The target is aspartate 1-decarboxylase from the Parcubacteria group: MLLETCLAKIHRATVTGADLDYVGSVTIDGLLIDAAGLLPGQSVLVNSLANGISWKTYIVRGEEGKGEIILNGPPAHHFKKGDMVIILAYVLVSEEEAKKMTHPKTVFVDGKNHITEVKKEWRPE

The starting design is a minibinder of 85 residues: GEIIMVTVTIVFSKKGTALVVYSEDDEEEPLAKFWADVKEEDIEEGGELTAEDGDKKLKAKNIEILSKDDNFILIKATVDEDDLQ

In silico complex, binder last:
Amino acid sequence: MLLETCLAKIHRATVTGADLDYVGSVTIDGLLIDAAGLLPGQSVLVNSLANGISWKTYIVRGEEGKGEIILNGPPAHHFKKGDMVIILAYVLVSEEEAKKMTHPKTVFVDGKNHITEVKKEWRPE
Amino acid sequence: GEIIMVTVTIVFSKKGTALVVYSEDDEEEPLAKFWADVKEEDIEEGGELTAEDGDKKLKAKNIEILSKDDNFILIKATVDEDDLQ
Repeated sequence: MLLETCLAKIHRATVTGADLDYVGSVTIDGLLIDAAGLLPGQSVLVNSLANGISWKTYIVRGEEGKGEIILNGPPAHHFKKGDMVIILAYVLVSEEEAKKMTHPKTVFVDGKNHITEVKKEWRPE
Repeated sequence: GEIIMVTVTIVFSKKGTALVVYSEDDEEEPLAKFWADVKEEDIEEGGELTAEDGDKKLKAKNIEILSKDDNFILIKATVDEDDLQ
């Protein structure tokens, strides 16, 4: 049996732009992607703390260090610069694998989307 | 001249081969970026790190490792302010 398990999240980051005229995706600073252990093209959920919208899209790698988080294409109707978001990545794993996983790797950022901490929580078997 | 040491946060991305230096101040842009071949084994608690990218050179001292895994290393260090120009 496969379980959809939260692998990683980028917690309470700030949207830095929305570009309706671009290909649908979310551009994320490469440092955040690397810290979260994610890959370009990988599916994520972008959850708005501003309006409660949850949008599934895929990652485009942004320039390292700029702190950019840009919603491209259709999601630009629902997100704007300054919105606070939580970005979640899920994977399908066996029950045995899920039992070995800690809680999701969480990337914490400041108001400029610079990494301040990355945590993994202990998960009893 | 006067040597001014500043505390910085440095993120080393193993996948992007980038080393990005941030001020602890409320600045939006990073202070410097280095496209350098830095090895993980050269980054040790309490140690020093040197990075070069063409004519740019960084020497980071008093390394404190805040977080690391297979893809990145987050450190706190002190650097000569002149190295950030």

The site on the target combines a helical patch (Leu31, Asp34, Ala35), a loop running through Glu63, Glu64, Gly65 and Lys66, and a stretch of loop and strand between Lys105 and Lys120. The binder initially sets Val11, Val20 and Tyr22 against target Leu31, and Phe72 against target Ala35 and Val118. Binder Asp26, Lys33 and Asp69 form salt bridges with target Lys112, Glu63 and Lys105, respectively.

All structures and binding effects described here come from prediction, and none from laboratory measurement. Each mutant is made from the current lead, initially the starting design, and compared with it.

## Mutant 1: position 72

F72W is expected to weaken the complex. Binder Phe72, on the seventh strand, lies against target Ala35 and Val118, whereas the tryptophan mutant cannot be placed reliably on the target. The larger indole may fit this surface poorly, and the starting design is retained.

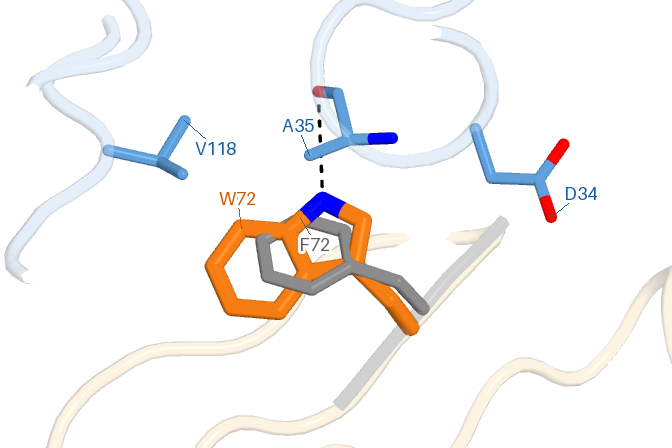
F72W near target Asp34, Ala35 and Val118, with the old side chain in gray, the new one in orange and target residues in blue. In every panel, a dashed line is a polar contact in that particular model; the text follows the consensus of the predictions, so the two can differ.

## Mutant 2: position 27

With E27L, the binder's predicted hold loosens. Binder Glu27 sits in a loop and only grazes target Lys112 and His114. The mutant has no dependable binding mode, so contacts offer little explanation, although leucine may be unsuited to a largely exposed position. Glutamate stays.

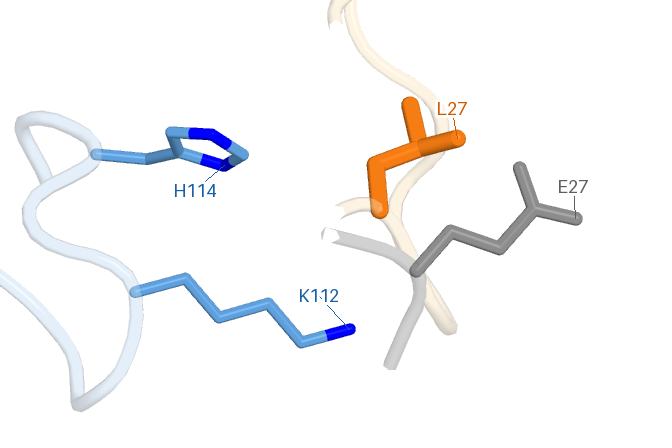
E27L beside target Lys112 and His114.

## Mutant 3: position 28

For E28R, computed affinity declines from that of the current lead. Binder Glu28, in the same loop, rests against target Lys112 and makes a backbone hydrogen bond to target His114. Arginine could in principle keep a backbone bond, yet the mutant's placement is uncertain. Its broad guanidinium group may be hard to accommodate, and it is not adopted.

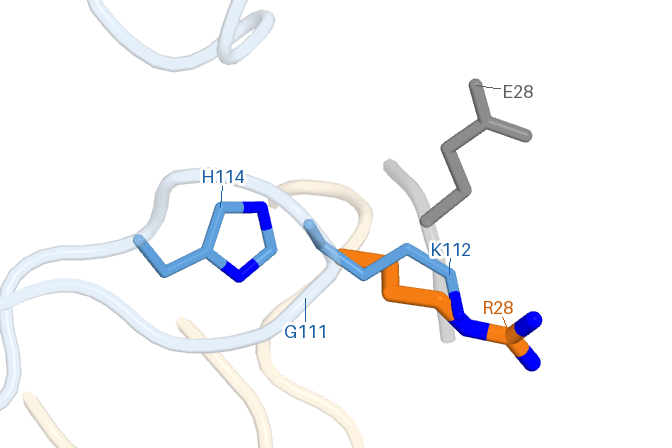
E28R laid onto the earlier design's pose, near target Gly111, Lys112 and His114.

## Mutant 4: position 29

E29D will probably increase affinity. Binder Glu29, another loop residue, brushes target Lys66, and the shorter aspartate makes no consistent target contact in this model. Elsewhere, binder Leu74 comes to rest on target Ile115. Lost are the hydrogen bond from binder Tyr22 to the target Gly65 backbone, the salt bridge from binder Asp26 to target Lys112, and the contact of binder Trp35 with target Glu64.

These exchanges do not clearly explain the gain, which may come indirectly through the loop's shape. The mutant becomes the current lead.

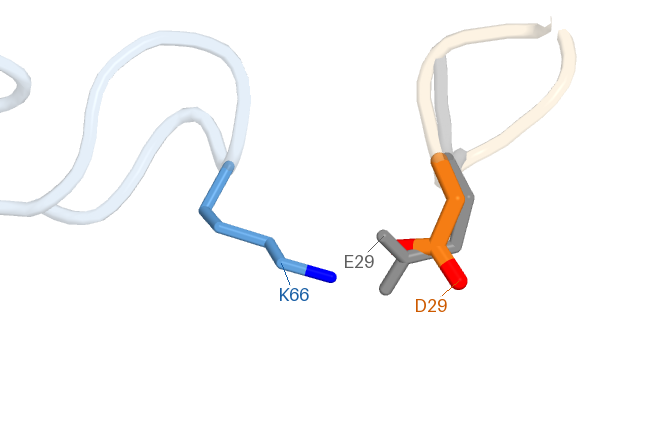
E29D beside target Lys66.

## Mutant 5: positions 72 and 74

F72V/L74V is expected to strengthen the complex. Both positions lie on the binder's seventh strand. In the current lead, Phe72 spans target Asp34, Ala35 and Val118, while valine touches only Ala35. Binder Val74 keeps leucine's contact with target Ile115.

Binder Tyr22 regains its hydrogen bond to target Gly65, binder Asp26 regains its salt bridge, and binder Ser67 meets target Glu117. Binder Tyr22 and Asn71 lose contact with target Leu31 and Asp34, respectively. Compact, β-branched valines suit strands and may let the sheet settle better against the target. Neither substitution can be credited alone, and both are carried forward.

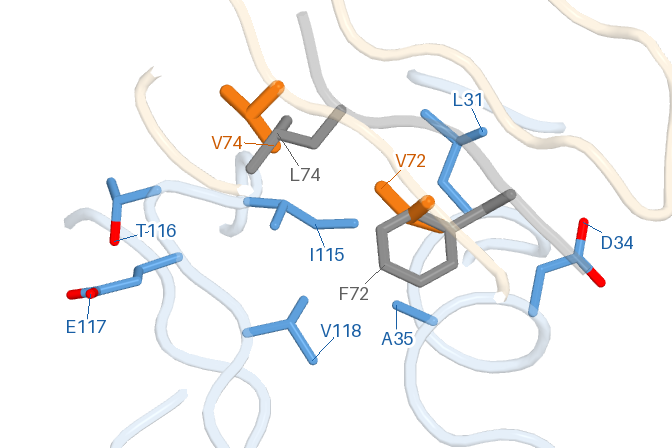
F72V/L74V among target Leu31, Asp34, Ala35, Ile115, Glu117 and Val118.

## Mutant 6: position 31

With L31Y, the modelled grip on the target loosens. The binder's own Leu31, on its third strand, has no lasting target contact, whereas tyrosine reaches target Gly65 and Lys66. Binder Val11 and Val20 also gain contacts, with target Ile115 and Gly65, respectively.

However, binder Tyr22 loses its hydrogen bond to target Gly65, and binder Asp26 and Glu28 lose their side-chain interactions with target Lys112. The ring seems to win new contacts by disturbing established ones, and leucine is kept.

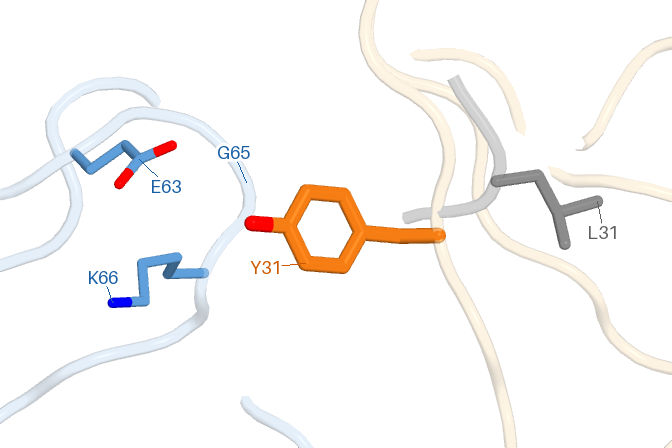
Binder substitution L31Y near target Glu63, Gly65 and Lys66.

## Mutant 7: position 33

Predicted affinity falls with K33I. From the third strand, binder Lys33 forms a salt bridge with target Glu63 and a hydrogen bond to the target Glu64 backbone. Isoleucine can make neither with its side chain and merely skims Glu64. This acidic loop apparently favors a long, positively charged partner, so lysine remains.

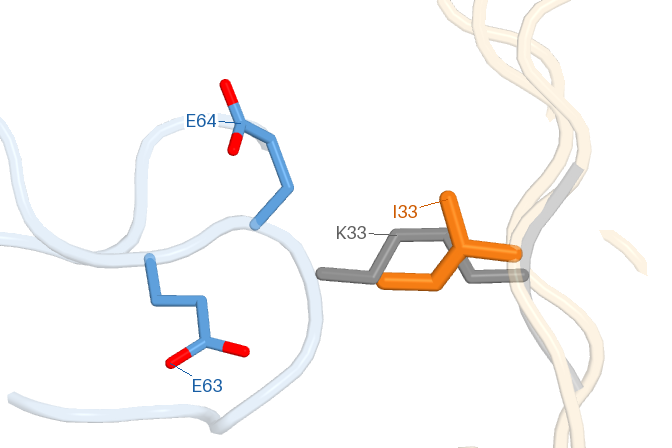
K33I facing target Glu63 and Glu64.

## Mutant 8: position 11

V11K will probably decrease affinity sharply. Binder Val11, on the first strand, makes a nonpolar contact with target Leu31, and the lysine mutant yields no trustworthy pose. A likely cause is the cost of stripping water from a charged group beside a hydrophobic residue. The current lead stands.

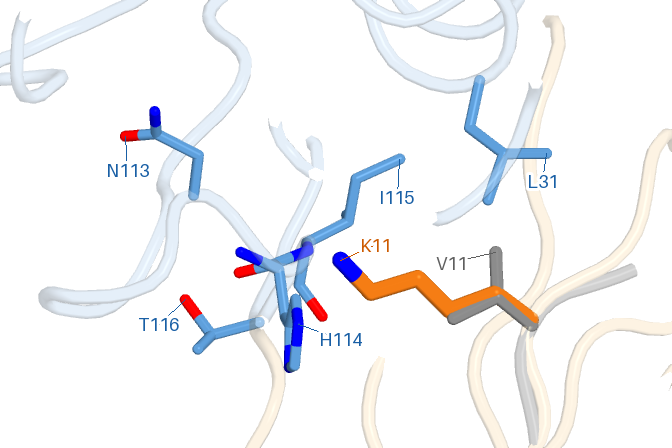
V11K laid onto the earlier design's pose, near target Leu31, His114 and Ile115.

## Mutant 9: position 72

V72L is expected to weaken the complex greatly. Leucine keeps the binder's contact with target Ala35 and extends to target Ile115, while binder Tyr22 returns to target Leu31. Yet binder Ser67 and Asp69 lose their contacts with target Glu117 and Val118, respectively.

Leucine's different branching may shift the neighboring binder strand away from the target. Size alone is an incomplete explanation, since the starting design accommodates phenylalanine here. Valine is retained.

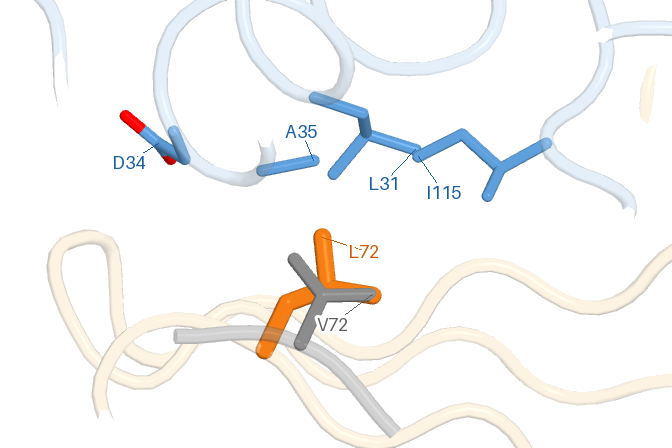
V72L near target Leu31, Asp34, Ala35 and Ile115.

## Mutant 10: position 26

With D26N, the predicted hold is essentially unchanged. Binder Asp26 forms a salt bridge from its loop to target Lys112, whereas neutral asparagine only lightly touches target Asp110, Lys112 and His114. The bridge seems to contribute little, as is common when water competes for both charges. The substitution is not carried forward.

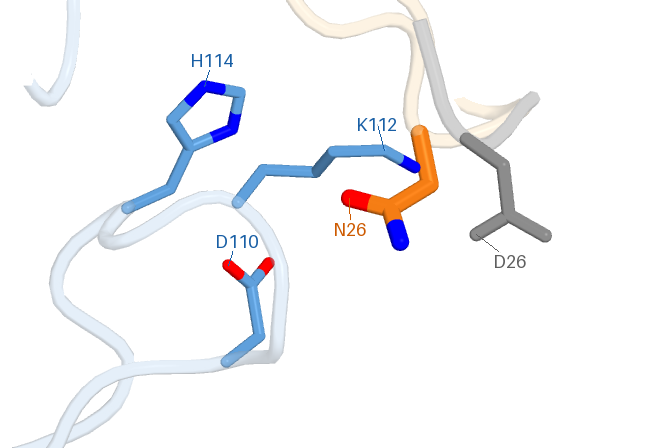
D26N beside target Asp110, Lys112 and His114.

## Mutant 11: position 28

For E28K, computed affinity improves on the current lead. Like glutamate, binder Lys28 lies against target Lys112 and keeps the backbone hydrogen bond to target His114. The salt bridge from binder Asp26 to target Lys112 disappears, so the contacts do not account for the gain.

Positive charge alone is also an insufficient reason, because arginine fares worse than glutamate, albeit in the starting design. Lysine's slimmer tip may fit more easily. This mutant becomes the current lead.

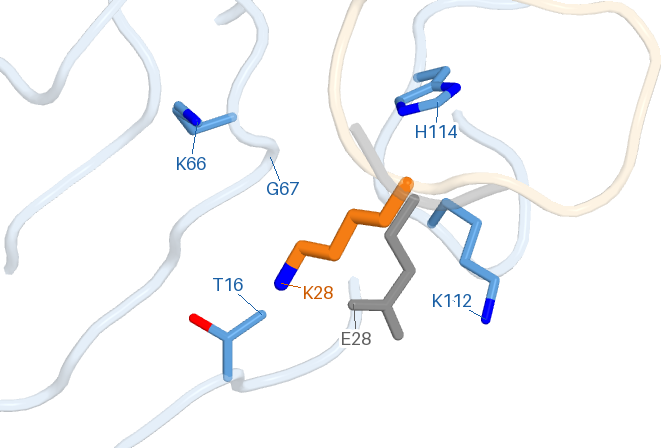
E28K among target Lys66, Gly67, Lys112 and His114.

## Mutant 12: position 70

D70E will probably leave affinity about where it is. Binder Asp70, in a loop, makes only marginal contact with target Lys105 and Lys120, while the longer glutamate forms salt bridges with both. Their benefit may be offset by the cost of desolvating and ordering flexible side chains. Aspartate stays.

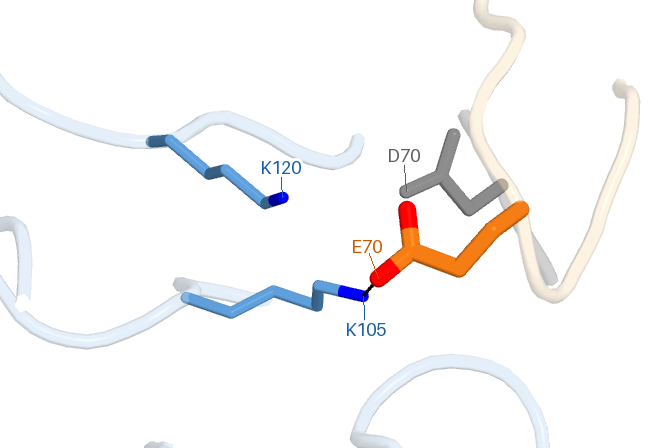
D70E near target Lys105 and Lys120.

## Mutant 13: position 15

K15D is expected to weaken the complex. Binder Lys15 extends from a loop to lie against target Asp34, and aspartate keeps no regular contact with the target. The substitution shortens the side chain and puts like charges near each other, and either could explain the decline. Lysine is kept.

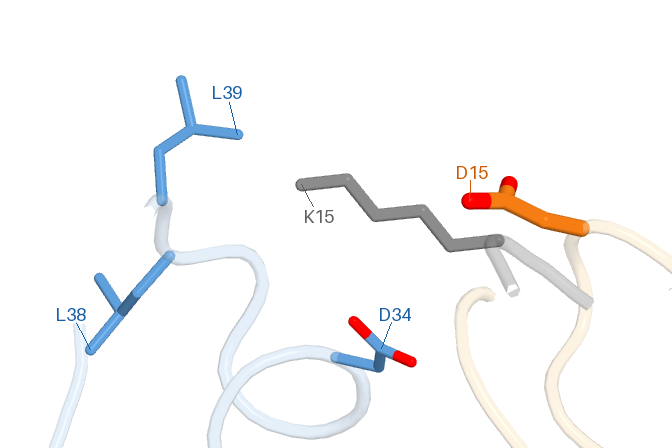
K15D near target Asp34, Leu38 and Leu39.

## Mutant 14: position 72

With V72Y, the predicted hold loosens drastically. In the current lead, binder Val72 nestles against target Asp34 and Ala35, but the tyrosine mutant has no well-defined binding position. As with tryptophan, a large ring bearing a polar group may sit poorly against this helix. The current lead is unchanged.

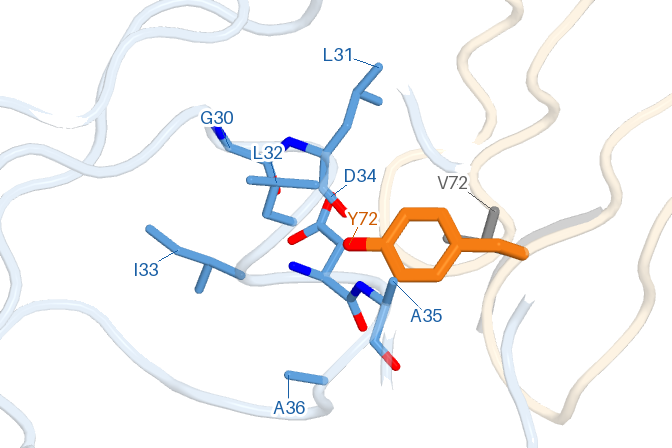
V72Y laid onto the earlier design's pose, beside the target segment from Gly30 to Ala36.

## Mutant 15: positions 67 and 72

Computed affinity drops steeply with S67T/V72A. On the sixth strand, binder Ser67 touches target Glu117 and hydrogen bonds to the target Val118 backbone, whereas threonine simply rests against Val118. Binder Ala72 keeps valine's contact with target Asp34 but no longer reaches Ala35. Binder Tyr22 gains contact with target Leu31, and binder Ser13 stops resting against target Asp34.

The lost hydrogen bond, the thinner packing on the helix, or both could be responsible. Neither substitution is adopted.

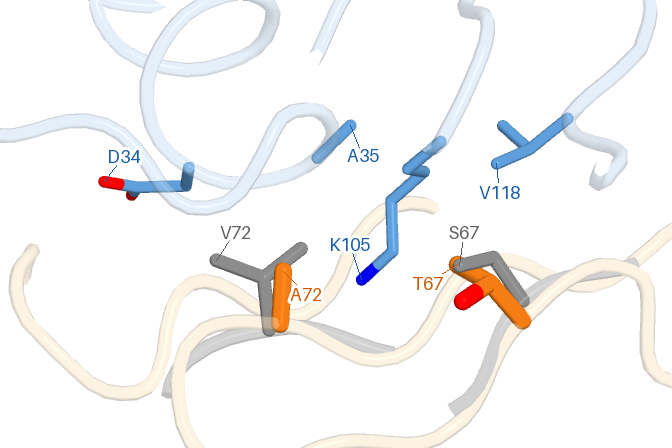
S67T/V72A with the old binder laid onto the new pose, near target Asp34, Ala35, Lys105 and Val118.

## Mutant 16: position 70

D70F will probably decrease affinity by a wide margin. Binder Asp70 lies at the fringe of target Lys105 and Lys120, and phenylalanine finds no stable target contact. Since glutamate is tolerated, the position may need negative charge near these lysines, or simply a polar residue in the loop. Aspartate again remains.

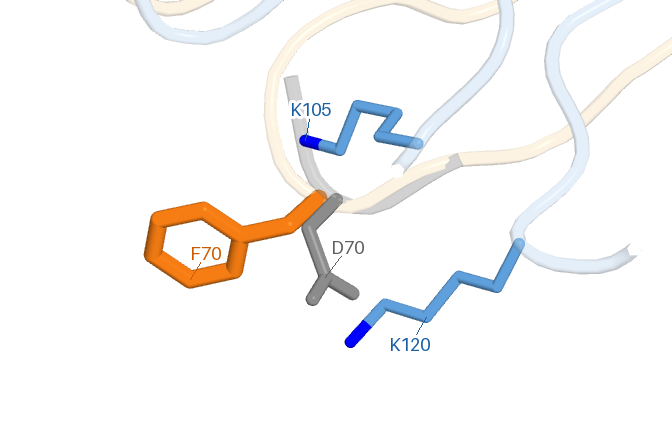
D70F near target Lys105 and Lys120.

## Mutant 17: position 18

A18L is expected to strengthen the complex. In the current lead, binder Ala18 on the second strand makes no persistent target contact. Leucine reaches target Glu64, although binder Ser13 loses its packing against target Asp34. The longer side chain plausibly fills a gap beside the aliphatic part of the glutamate, and it is carried forward.

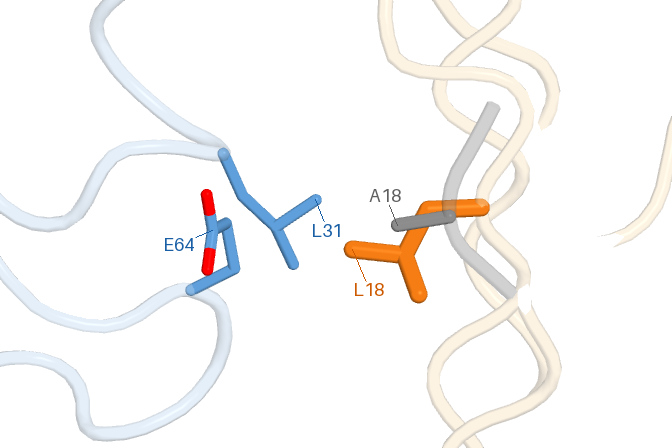
A18L near target Leu31 and Glu64.

## The resulting design

The best design overall carries A18L/E28K/E29D/F72V/L74V. It is predicted to bind far better than the starting design, and its interface is modelled with confidence.

Its sequence is: GEIIMVTVTIVFSKKGTLLVVYSEDDEKDPLAKFWADVKEEDIEEGGELTAEDGDKKLKAKNIEILSKDDNVIVIKATVDEDDLQ

In this model, binder Lys28, Asp29 and Asp70 form salt bridges with target Glu68, Lys66 and Lys120, respectively. The first two are not evident when those substitutions are introduced, so they are only tentative explanations for the gains.

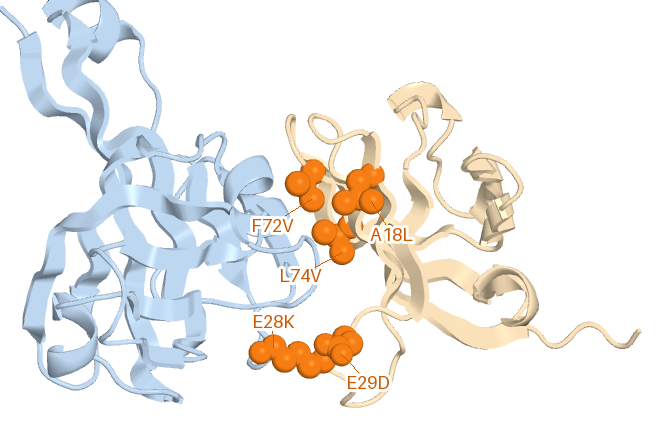
The whole final complex, with the target in pale blue, the binder in pale orange and side chains that differ from the start as orange spheres.

## What this target wants from a binder

The predictions favor compact nonpolar side chains over the target's hydrophobic residues: binder Val11 and Val20 on target Leu31, and binder Val72 and Val74 on target Ala35 and Ile115. Position 72 is especially selective, with valine preferred over leucine and tyrosine. At binder position 18, leucine is preferred to alanine against target Glu64.

Around these contacts, the models favor binder Lys33 facing target Glu63 and Glu64, binder Lys15 near target Asp34, and an acidic residue at binder position 70 near target Lys105 and Lys120. The binder loop does best with Glu27, Lys28 and Asp29. Hydrogen bonds from binder Tyr22, Lys28 and Ser67 to the backbone of target Gly65, His114 and Val118, respectively, appear worth preserving.

The computed results argue against lysine at binder position 11, arginine at 28, tyrosine at 31, tryptophan at 72, and hydrophobic replacements at 27, 33 and 70. Removing a salt bridge at position 26 or adding bridges at 70 changes little, and predicted binding seems to depend more on how well the whole interface fits than on how many contacts it makes.